Scientist: The target is ribonuclease VapC from bacteria, the toxin half of a toxin–antitoxin pair. The binder is an 80-residue minibinder. Both sequences are below.
Target, ribonuclease VapC: MSRAVLDASALLALLNQEVGAEKVAPFLADAAISTVNLAEVVTRLALAGMPESAIREVLNVLPLETVLFDVEQSIEVGLLAPATRPSGLSLGDRVCLVLARRLDATAVTADQAWADIDAGVSVKLIR
Starting binder: MEEIQKKDGEEAAKPIDNILEAALKGSDSGNKLSAIEVKRIAYDPSLSFEEKVKKIKDNTNLPELIIQMLVKYYEKKAAQ

Predicted structure:
């Protein structure tokens, strides 16, 4: 199984037992996530009412490599916008794609809009 | 007061239980343990950490890293 980079939708599917969660779980042993996508996950957990201590405990269990979002990634994300604009990918989606490209990894997502993206990145749709 | 603590505990544990269940479903070949049985092993005070990991590894297709992290979590929870 090649290395994976998870977007927020993939990780949330795992945490919330959504359709496709079982397709995310095999990647966890060698997966990364950008701190930007992690913030999106924490946002959704907090909005669902999960207290900070519980959120921190969940993140401590996850064996994910968290990768800081830096200036060079910011530039790459912006430059990816023209190619991804027709598909409507968000800023966070482009962050995930850029990290996957940098790590030569598969981007794992629940968002079917990624199926048609030509960003030089392998994409795994979990549903 | 006790009801409030139980609710927080249940909220904290649910995503972690979901991880365990998803991992068992995602590696369906060779899994001989349910999520409940994995937790029972992790809570067993007669087993060392290494014995718990080995018992789960021998009876599931879970990656060892995932097993270690789950056992560590459930051991900590049992000690509370």
């Amino acid at each position: 199984m090649s290395r994976a980079v998870l977007d927020a939708s993939a990780l949330l599917a795992l945490l919330n037992q959504e359709v496709g969660a079982e397709k995310v779980a095999p990647f966890l042993a060698d997966a990364a996530i950008s701190t930007v996508n992690l913030a999106e996950v924490v946002t959704r957990l907090a909005l669902a009412g999960m207290p900070e201590s519980a959120i921190r405990e969940v993140l401590n269990v996850l064996p994910l490599e968290t990768v800081l979002f830096d200036v060079e990634q910011s530039i790459e994300v912006g430059l990816l916008a023209p190619a991804t604009r027709p598909s409507g990918l968000s800023l966070g989606d482009r962050v995930c794609l850029v990290l996957a490209r940098r790590l030569d990894a598969t981007a794992v997502t629940a968002d079917q809009a990624w199926a048609d993206i030509d960003a030089g990145v392998s994409v795994k749709l979990i549903r | 007061m006790e009801e409030i603590q139980k609710k927080d505990g249940e909220e904290a544990a649910k995503p972690i239980d979901n991880i365990l269940e998803a991992a068992l479903k995602g590696s369906d070949s060779g899994n001989k343990l349910s999520a409940i049985e994995v937790k029972r092993i992790a809570y067993d005070p007669s087993l060392s950490f290494e014995e718990k990991v080995k018992k789960i590894k021998d009876n599931t297709n879970l990656p060892e890293l995932i097993i270690q992290m789950l056992v560590k979590y459930y051991e900590k929870k049992a000690a509370q």
How does the starting design sit on the target?

Colleague: Two binder helices do most of the work. On the first, P15, I16 and I19 lie against a greasy patch made by the target's L14, L15, M50, V58, V61 and L62. N18 hydrogen-bonds to the backbone of target L15, E21 hydrogen-bonds to target Q17, and A12 and A22 sit on target A54 and A21. On the last helix, L65, I66, M69 and Y73 cover target A29, L28, P63, V61 and E57. Binder P63, in the loop just before that helix, also rests on target A29. Keep in mind that the complexes are models and the binding outcomes are predictions made from them; nothing here is measured.

Scientist: The first candidate changes L to I at position 65, on the last helix. Does this variant bind the target more tightly than the starting design does?

Colleague: Yes, more tightly, by prediction, so I65 is carried forward. The contacts don't say why: leucine and isoleucine both lie against target A29 and P63. The two are equally greasy and equal in size, differing only in where they branch, so the gain may come from a subtler difference in fit.

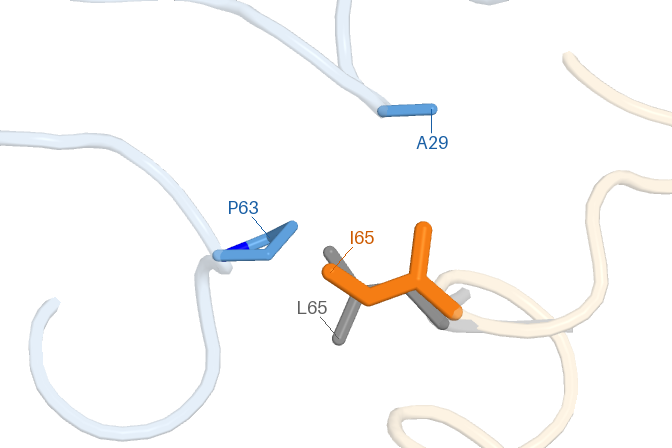
L to I at position 65, with target residues A29 and P63. The close-ups each come from a single predicted structure, whose polar contacts are dashed; the description keeps to bonds found in a majority of the models.

Scientist: On the current lead, take G to K at position 26, near the end of the first helix. Does it favour binding or disfavour it?

Colleague: It disfavours it strongly, according to the prediction, and G26 stays. Glycine hardly meets target E22 and P26, while lysine lies against both. A positive charge near a glutamate looks helpful on paper, so the contacts don't explain the loss. Perhaps placing such a long side chain here costs more than the contact returns.

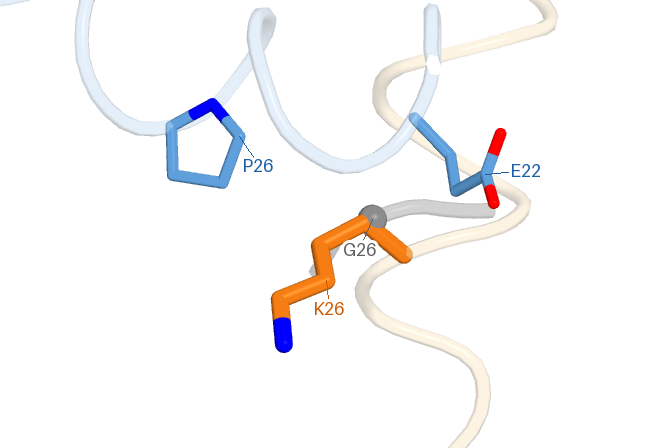
G to K at position 26, with target residues E22 and P26.

Scientist: Next is P to L at position 63, in the loop before the last helix. Does that reduce binding to the target?

Colleague: Yes, the model has it reducing binding by a wide margin, so the current lead keeps P63. The proline rests on target A29; the leucine can't be placed with any confidence. Proline is rigid and leucine is flexible, so the loop may hold its shape less well after the swap.

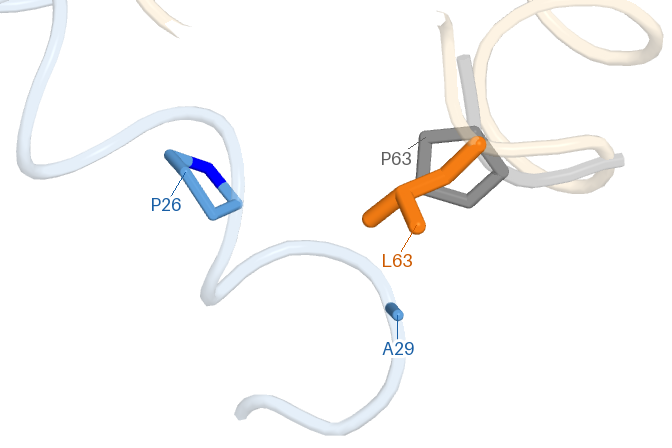
P to L at position 63, with target residues P26 and A29.

Scientist: Rate K to M at position 25, on the first helix, as positive, negative or null for affinity.

Colleague: Null, most likely, on the predictions, and the current lead is unchanged. The lysine only grazes target Q17 and E22, whereas the methionine settles against E22. The substitution gains contact but gives up a positive charge beside an acidic residue, and those two effects may roughly cancel.

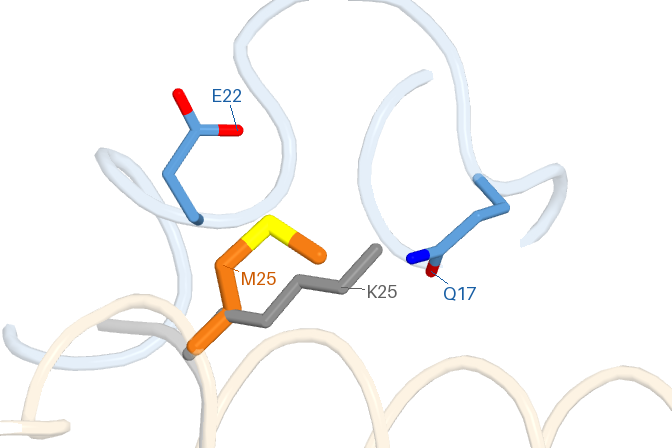
K to M at position 25, with target residues Q17 and E22.

Scientist: And P to D at position 15, in the middle of the first helix: does it do anything to binding at all?

Colleague: Yes, it is predicted to weaken it severely, so P15 remains. The proline lies against target L15 and V58, both greasy. The aspartate has no reliable placement. A negative charge gains nothing from such neighbours and would have to give up water to sit there, which is the likely reason.

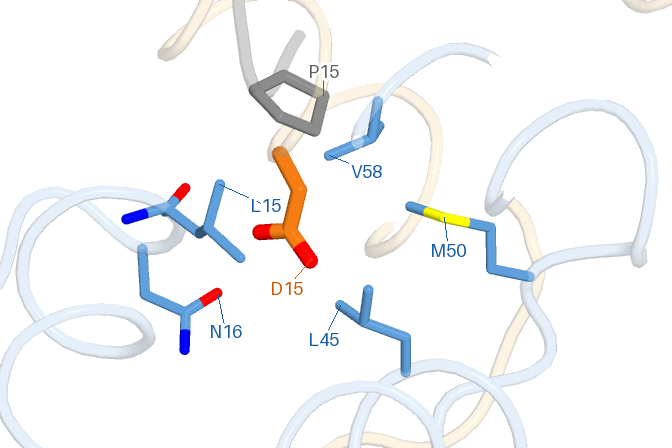
P to D at position 15, with target residues L15, N16, L45, M50 and V58.

Scientist: This candidate carries two substitutions on the first helix, A to L at position 22 and K to N at position 25. Is the pair expected to be affinity-enhancing or affinity-reducing?

Colleague: Expected to be reducing, and heavily; neither is kept. A22 sits on target A21, and K25 grazes target Q17 and E22. With both changed, neither new side chain has a dependable position. Leucine is much larger than alanine and may crowd the close approach to A21, but the pair is tested together, so the blame can't be assigned.

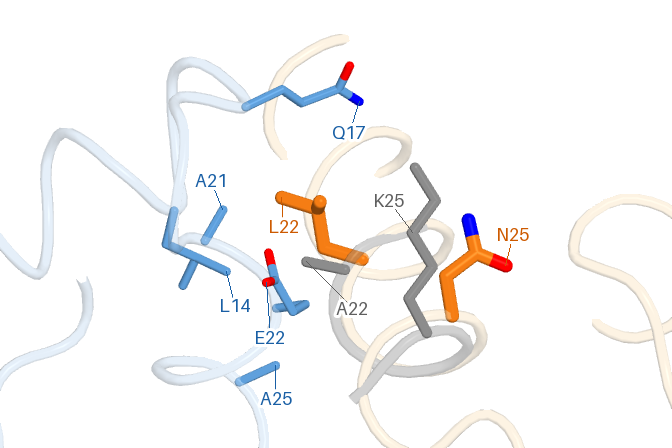
A to L at position 22 and K to N at position 25, with target residues L14, Q17, A21, E22 and A25.

Scientist: Now M to Y at position 69, on the last helix. Does the variant bind the target more tightly than the current lead does?

Colleague: No, less tightly, the prediction says, and M69 stays. The count of neighbours would suggest otherwise. Tyrosine keeps the methionine's contacts with target V61 and P63 and adds L62, while binder I16 and I19 pick up V58 and L62. Only binder I66 loses out, coming away from target A29. The bulkier, stiffer ring may be unsettling the residues around it.

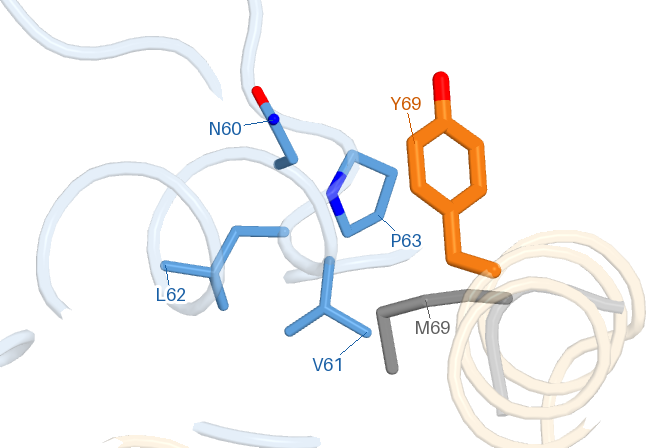
M to Y at position 69, with target residues N60, V61, L62 and P63.

Scientist: Two more on the first helix: I to Y at position 19 together with G to P at position 26. Do they favour binding or disfavour it?

Colleague: They disfavour it, by a large predicted margin, so both original residues stay. I19 lies against target L14 and L15, and G26 lightly touches E22 and P26. Neither replacement is placed with confidence. Tyrosine brings extra bulk and a polar hydroxyl to a greasy spot, a plausible problem, though the proline could be equally at fault.

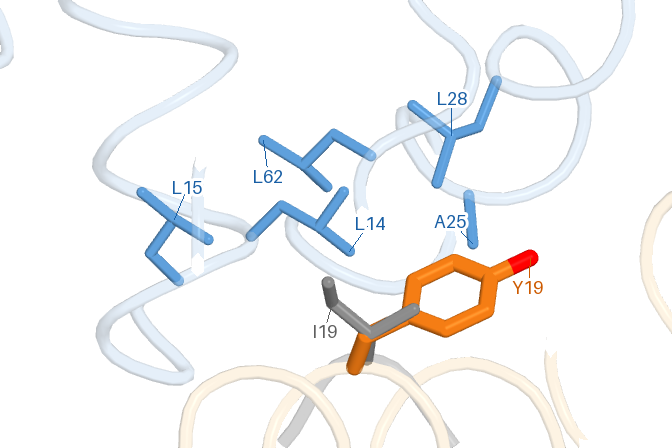
I to Y at position 19, laid onto the earlier design's pose, with target residues L14, L15, A25, L28 and L62.

Scientist: What about E to Y at position 21 with A to V at position 23, again on the first helix? Does the pair reduce binding?

Colleague: Yes, it is predicted to reduce it, and the current lead stands. Tyrosine 21 touches target Q17 as lightly as the glutamate does, and valine 23 sits more firmly on target A25 than the alanine. Binder I16 and I19 gain V58 and L62, while I66 loses A29. These contacts don't account for the drop, and the two substitutions aren't separated.

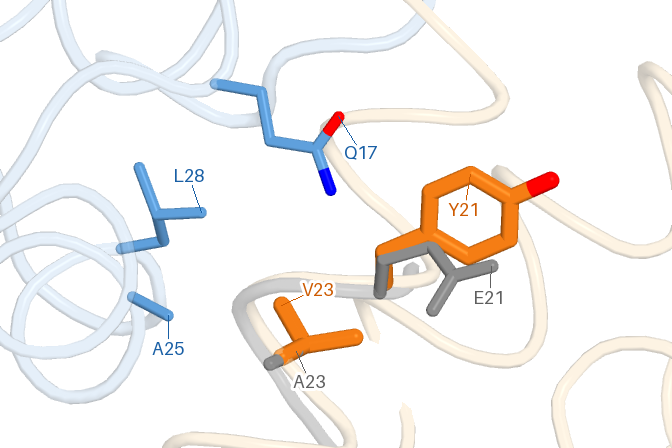
E to Y at position 21 and A to V at position 23, with target residues Q17, A25 and L28.

Scientist: Rate the next pair, E to F at position 11 and G to R at position 26, as positive, negative or null for affinity.

Colleague: Negative, most likely, and the predicted loss is large; neither is adopted. Phenylalanine 11 keeps the glutamate's contact with target P51 and adds M50. Arginine 26 packs on target P26, which the glycine only brushes. More contact, then, but a worse result. Lysine at 26 fares badly alone, so a long charged side chain there is a reasonable suspect, with the phenylalanine's share unknown.

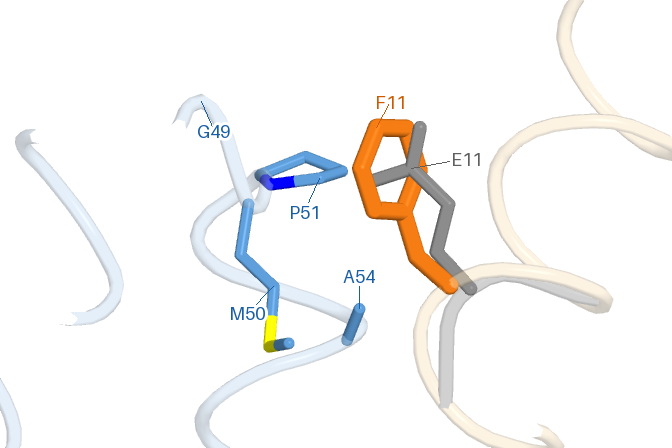
E to F at position 11, with target residues G49, M50, P51 and A54.

Scientist: Take D to M at position 8, at the start of the first helix, plus I to W at position 66 on the last. Do they do anything to binding at all?

Colleague: Yes, they are predicted to weaken it a great deal, so D8 and I66 stay. D8 lies against target P51 and hydrogen-bonds to S53; methionine merely grazes M50. Tryptophan 66 keeps L28, swaps A29 for P63 and hydrogen-bonds to the backbone of V61. Meanwhile binder I65 loses both A29 and P63. The large tryptophan may be pushing I65 aside, but the methionine's losses count too.

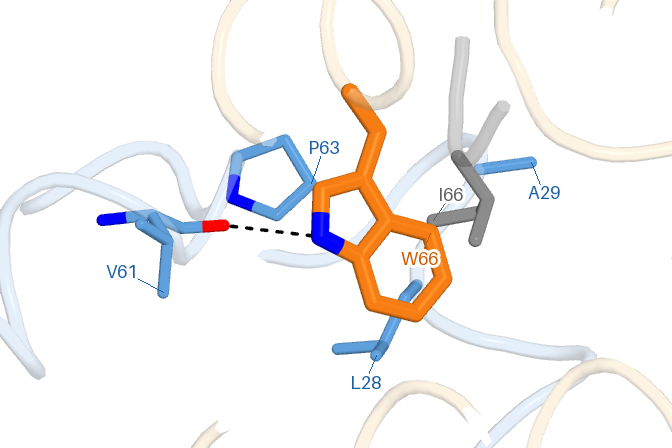
I to W at position 66, with target residues L28, A29, V61 and P63.

Scientist: Here is P to A at position 15 with I to V at position 65. Is this pair expected to be affinity-enhancing or affinity-reducing?

Colleague: Expected to be enhancing, so the current lead now carries A15 and V65. Alanine 15 only skims target L15 and V58, where the proline packs on them, and valine 65 holds the same A29 and P63 as isoleucine. Binder Y73 gains a hydrogen bond to target E57. Alanine suits a helix better than proline does, which may help, but the test doesn't say which substitution matters.

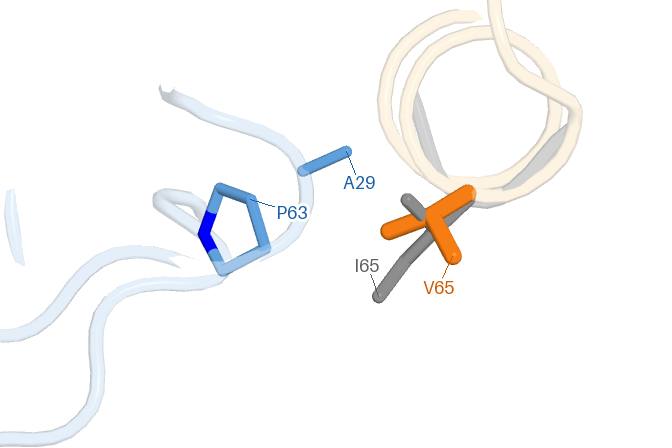
I to V at position 65, with target residues A29 and P63.

Scientist: With that as the current lead, try E to L at position 11 and I to L at position 19. Does this variant bind more tightly?

Colleague: No, less tightly, as modelled, and neither is kept. Leucine 11 holds target P51 just as the glutamate does. Leucine 19 keeps L14 but trades L15 for L28. Elsewhere, binder V65 loses P63 and I66 loses A29. Isoleucine and leucine differ in shape, not greasiness, so a poorer fit at 19 is possible, though position 11 changes as well.

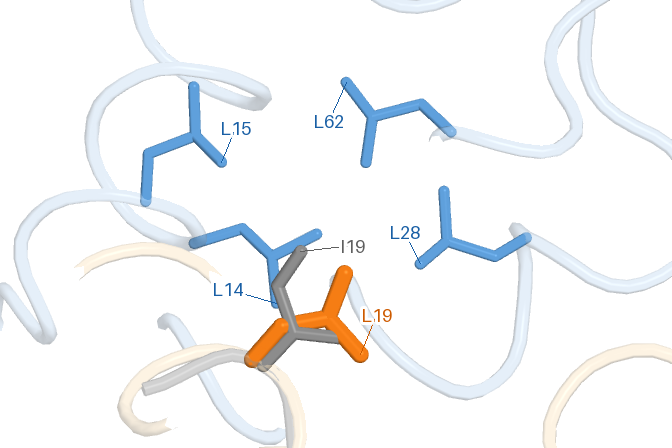
I to L at position 19, with target residues L14, L15, L28 and L62.

Scientist: Then E to A at position 11, with K to M at position 77 near the end of the last helix. Do they favour binding or disfavour it?

Colleague: Neither, it seems, from the predictions, and the current lead is unchanged. The glutamate lies on target P51, while the smaller alanine only skims M50, P51 and A54. At 77, neither lysine nor methionine holds a steady contact with the target. The hydrogen bond from binder Y73 to E57 disappears without a visible penalty, so it may be worth little.

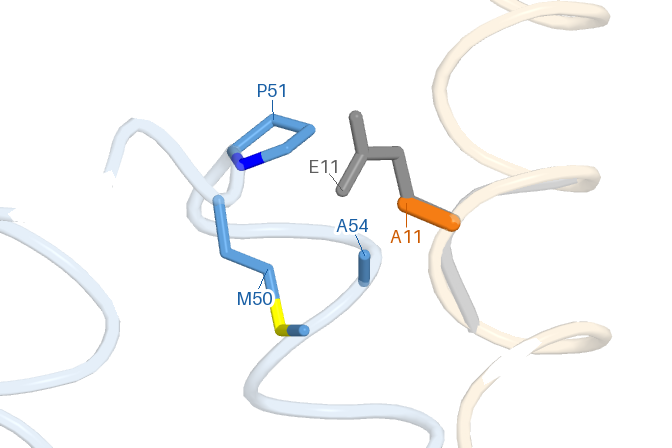
E to A at position 11, with target residues M50, P51 and A54.

Scientist: Back to position 26, this time G to A. Does it reduce binding to the target?

Colleague: No, binding is predicted to hold, and the glycine stays in the current lead. Alanine packs on target E22 and P26, which the glycine barely meets, yet nothing is gained. A side chain this small seems to be tolerated here, unlike lysine.

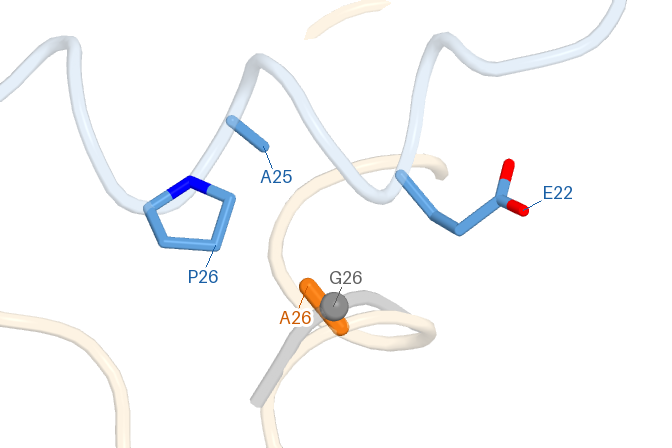
G to A at position 26, with target residues E22, A25 and P26.

Scientist: Rate I to L at position 19 combined with V to F at position 65: positive, negative or null?

Colleague: Negative, most likely, with a large predicted drop; both are dropped. The current lead has I19 on target L14 and L15, and V65 on A29 and P63. Neither new side chain is placed reliably. Phenylalanine is much bulkier than the leucine, isoleucine and valine modelled at 65 so far, so crowding there is a fair guess, not a proven cause.

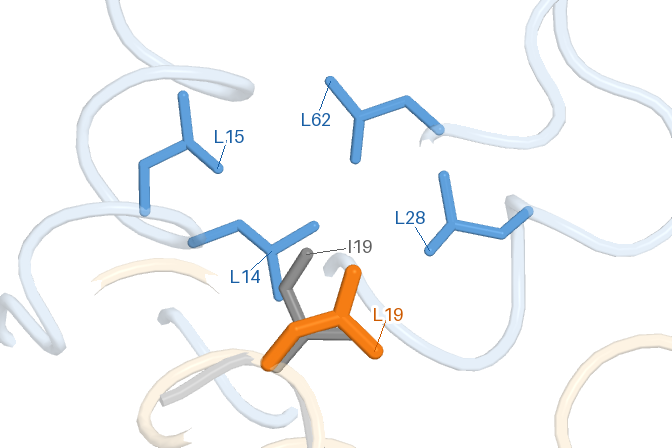
I to L at position 19, with target residues L14, L15, L28 and L62.

Scientist: What about D to A at position 8 and Y to F at position 73? Do they do anything to binding at all?

Colleague: Yes, they are predicted to strengthen it, and the current lead takes on A8 and F73. Alanine 8 stays on target P51 but gives up the aspartate's hydrogen bond to S53. Phenylalanine 73 stays on E57 and V61 without the tyrosine's hydrogen bond to E57. Binder I16 also loses V61. Shedding polar groups that must give up water to bind may more than repay the lost bonds, but the two effects can't be told apart.

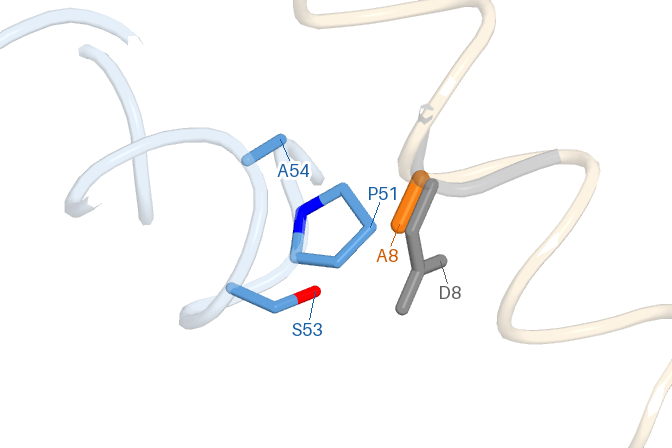
D to A at position 8, with target residues P51, S53 and A54.

Scientist: From there, I to N at position 19 and I to L at position 66. Is the pair expected to be affinity-enhancing or affinity-reducing?

Colleague: Expected to be reducing, by a lot, so both isoleucines stay. I19 sits on target L14 and L15, I66 on L28 and A29, and neither replacement finds a trustworthy position. Asparagine's polar amide is a poor match for two leucines, which makes it the likelier culprit, though leucine 66 isn't cleared.

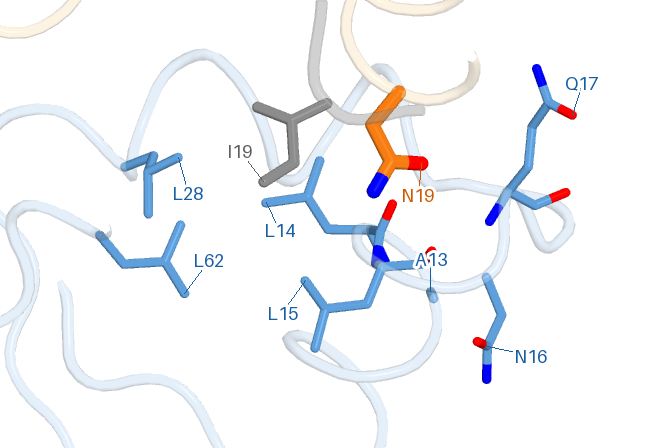
I to N at position 19, laid onto the earlier design's pose, with target residues A13, L14, L15, N16, Q17, L28 and L62.

Scientist: And I to V at position 16 with M to W at position 69: does this variant bind more tightly than the current lead?

Colleague: No, less tightly, on the prediction, and neither is adopted. Valine 16 packs on target V61, which the isoleucine only grazes. Tryptophan 69 hydrogen-bonds to the V61 backbone and lies on P63. Along the first helix, though, K7 gains P51, A8 swaps P51 for S53 and A54, A12 loses A54 and A15 loses V58. A bulky ring at 69 may be shifting that helix, in keeping with the tyrosine result, but valine 16 could contribute.

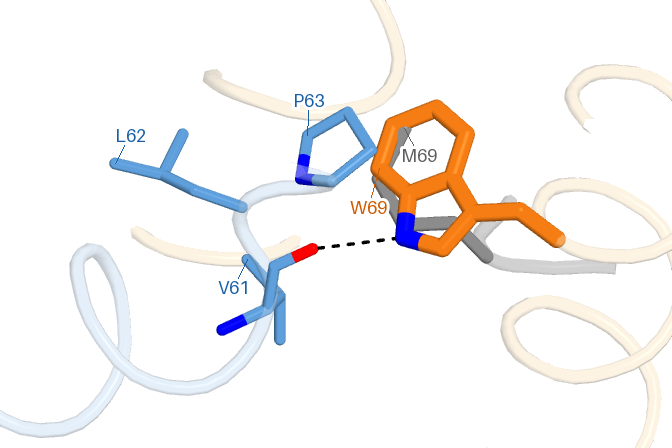
M to W at position 69, with target residues V61, L62 and P63.

Scientist: So which design is best overall, and how does it differ from the start?

Colleague: The best is the one with A8, A15, V65 and F73, four substitutions in all, and it is predicted to bind far better than the start. Its model also shows binder K77 in a salt bridge with target E57.
Final binder: MEEIQKKAGEEAAKAIDNILEAALKGSDSGNKLSAIEVKRIAYDPSLSFEEKVKKIKDNTNLPEVIIQMLVKFYEKKAAQ

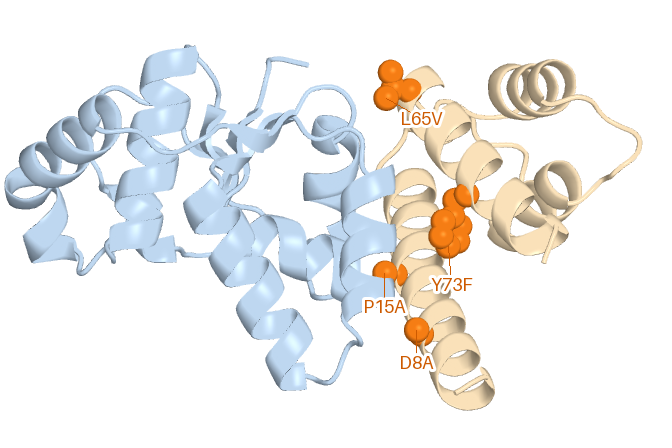
The whole final complex, target pale blue and binder pale orange, with the side chains that differ from the start as orange spheres.

Scientist: What does this target want from a binder, then?

Colleague: The predictions favour two helices with modest, greasy side chains. At 19, keep isoleucine against target L14 and L15: every candidate that changes it does worse, though always with a partner substitution. At 65, a branched aliphatic such as isoleucine or valine suits A29 and P63; phenylalanine is doubtful. Isoleucine at 66 and methionine at 69 look best left alone, since the aromatics tried there come with losses, the tyrosine at 69 on its own.

At 15, avoid charge: aspartate is heavily penalised, while alanine belongs to an improved pair. Alanine at 8 and phenylalanine at 73 also arrive as a pair, hinting that polar groups there aren't needed. Keep proline at 63, and keep 26 small, glycine or alanine, not lysine.

Positions 11 and 25 look more forgiving: alanine at 11, tested with methionine at 77, and methionine at 25 both leave binding about level. N18, bonded to the backbone of target L15, is never varied, so its worth is untested. The broadest lesson is that added contacts often accompany weaker predicted binding here, so fit matters more than reach.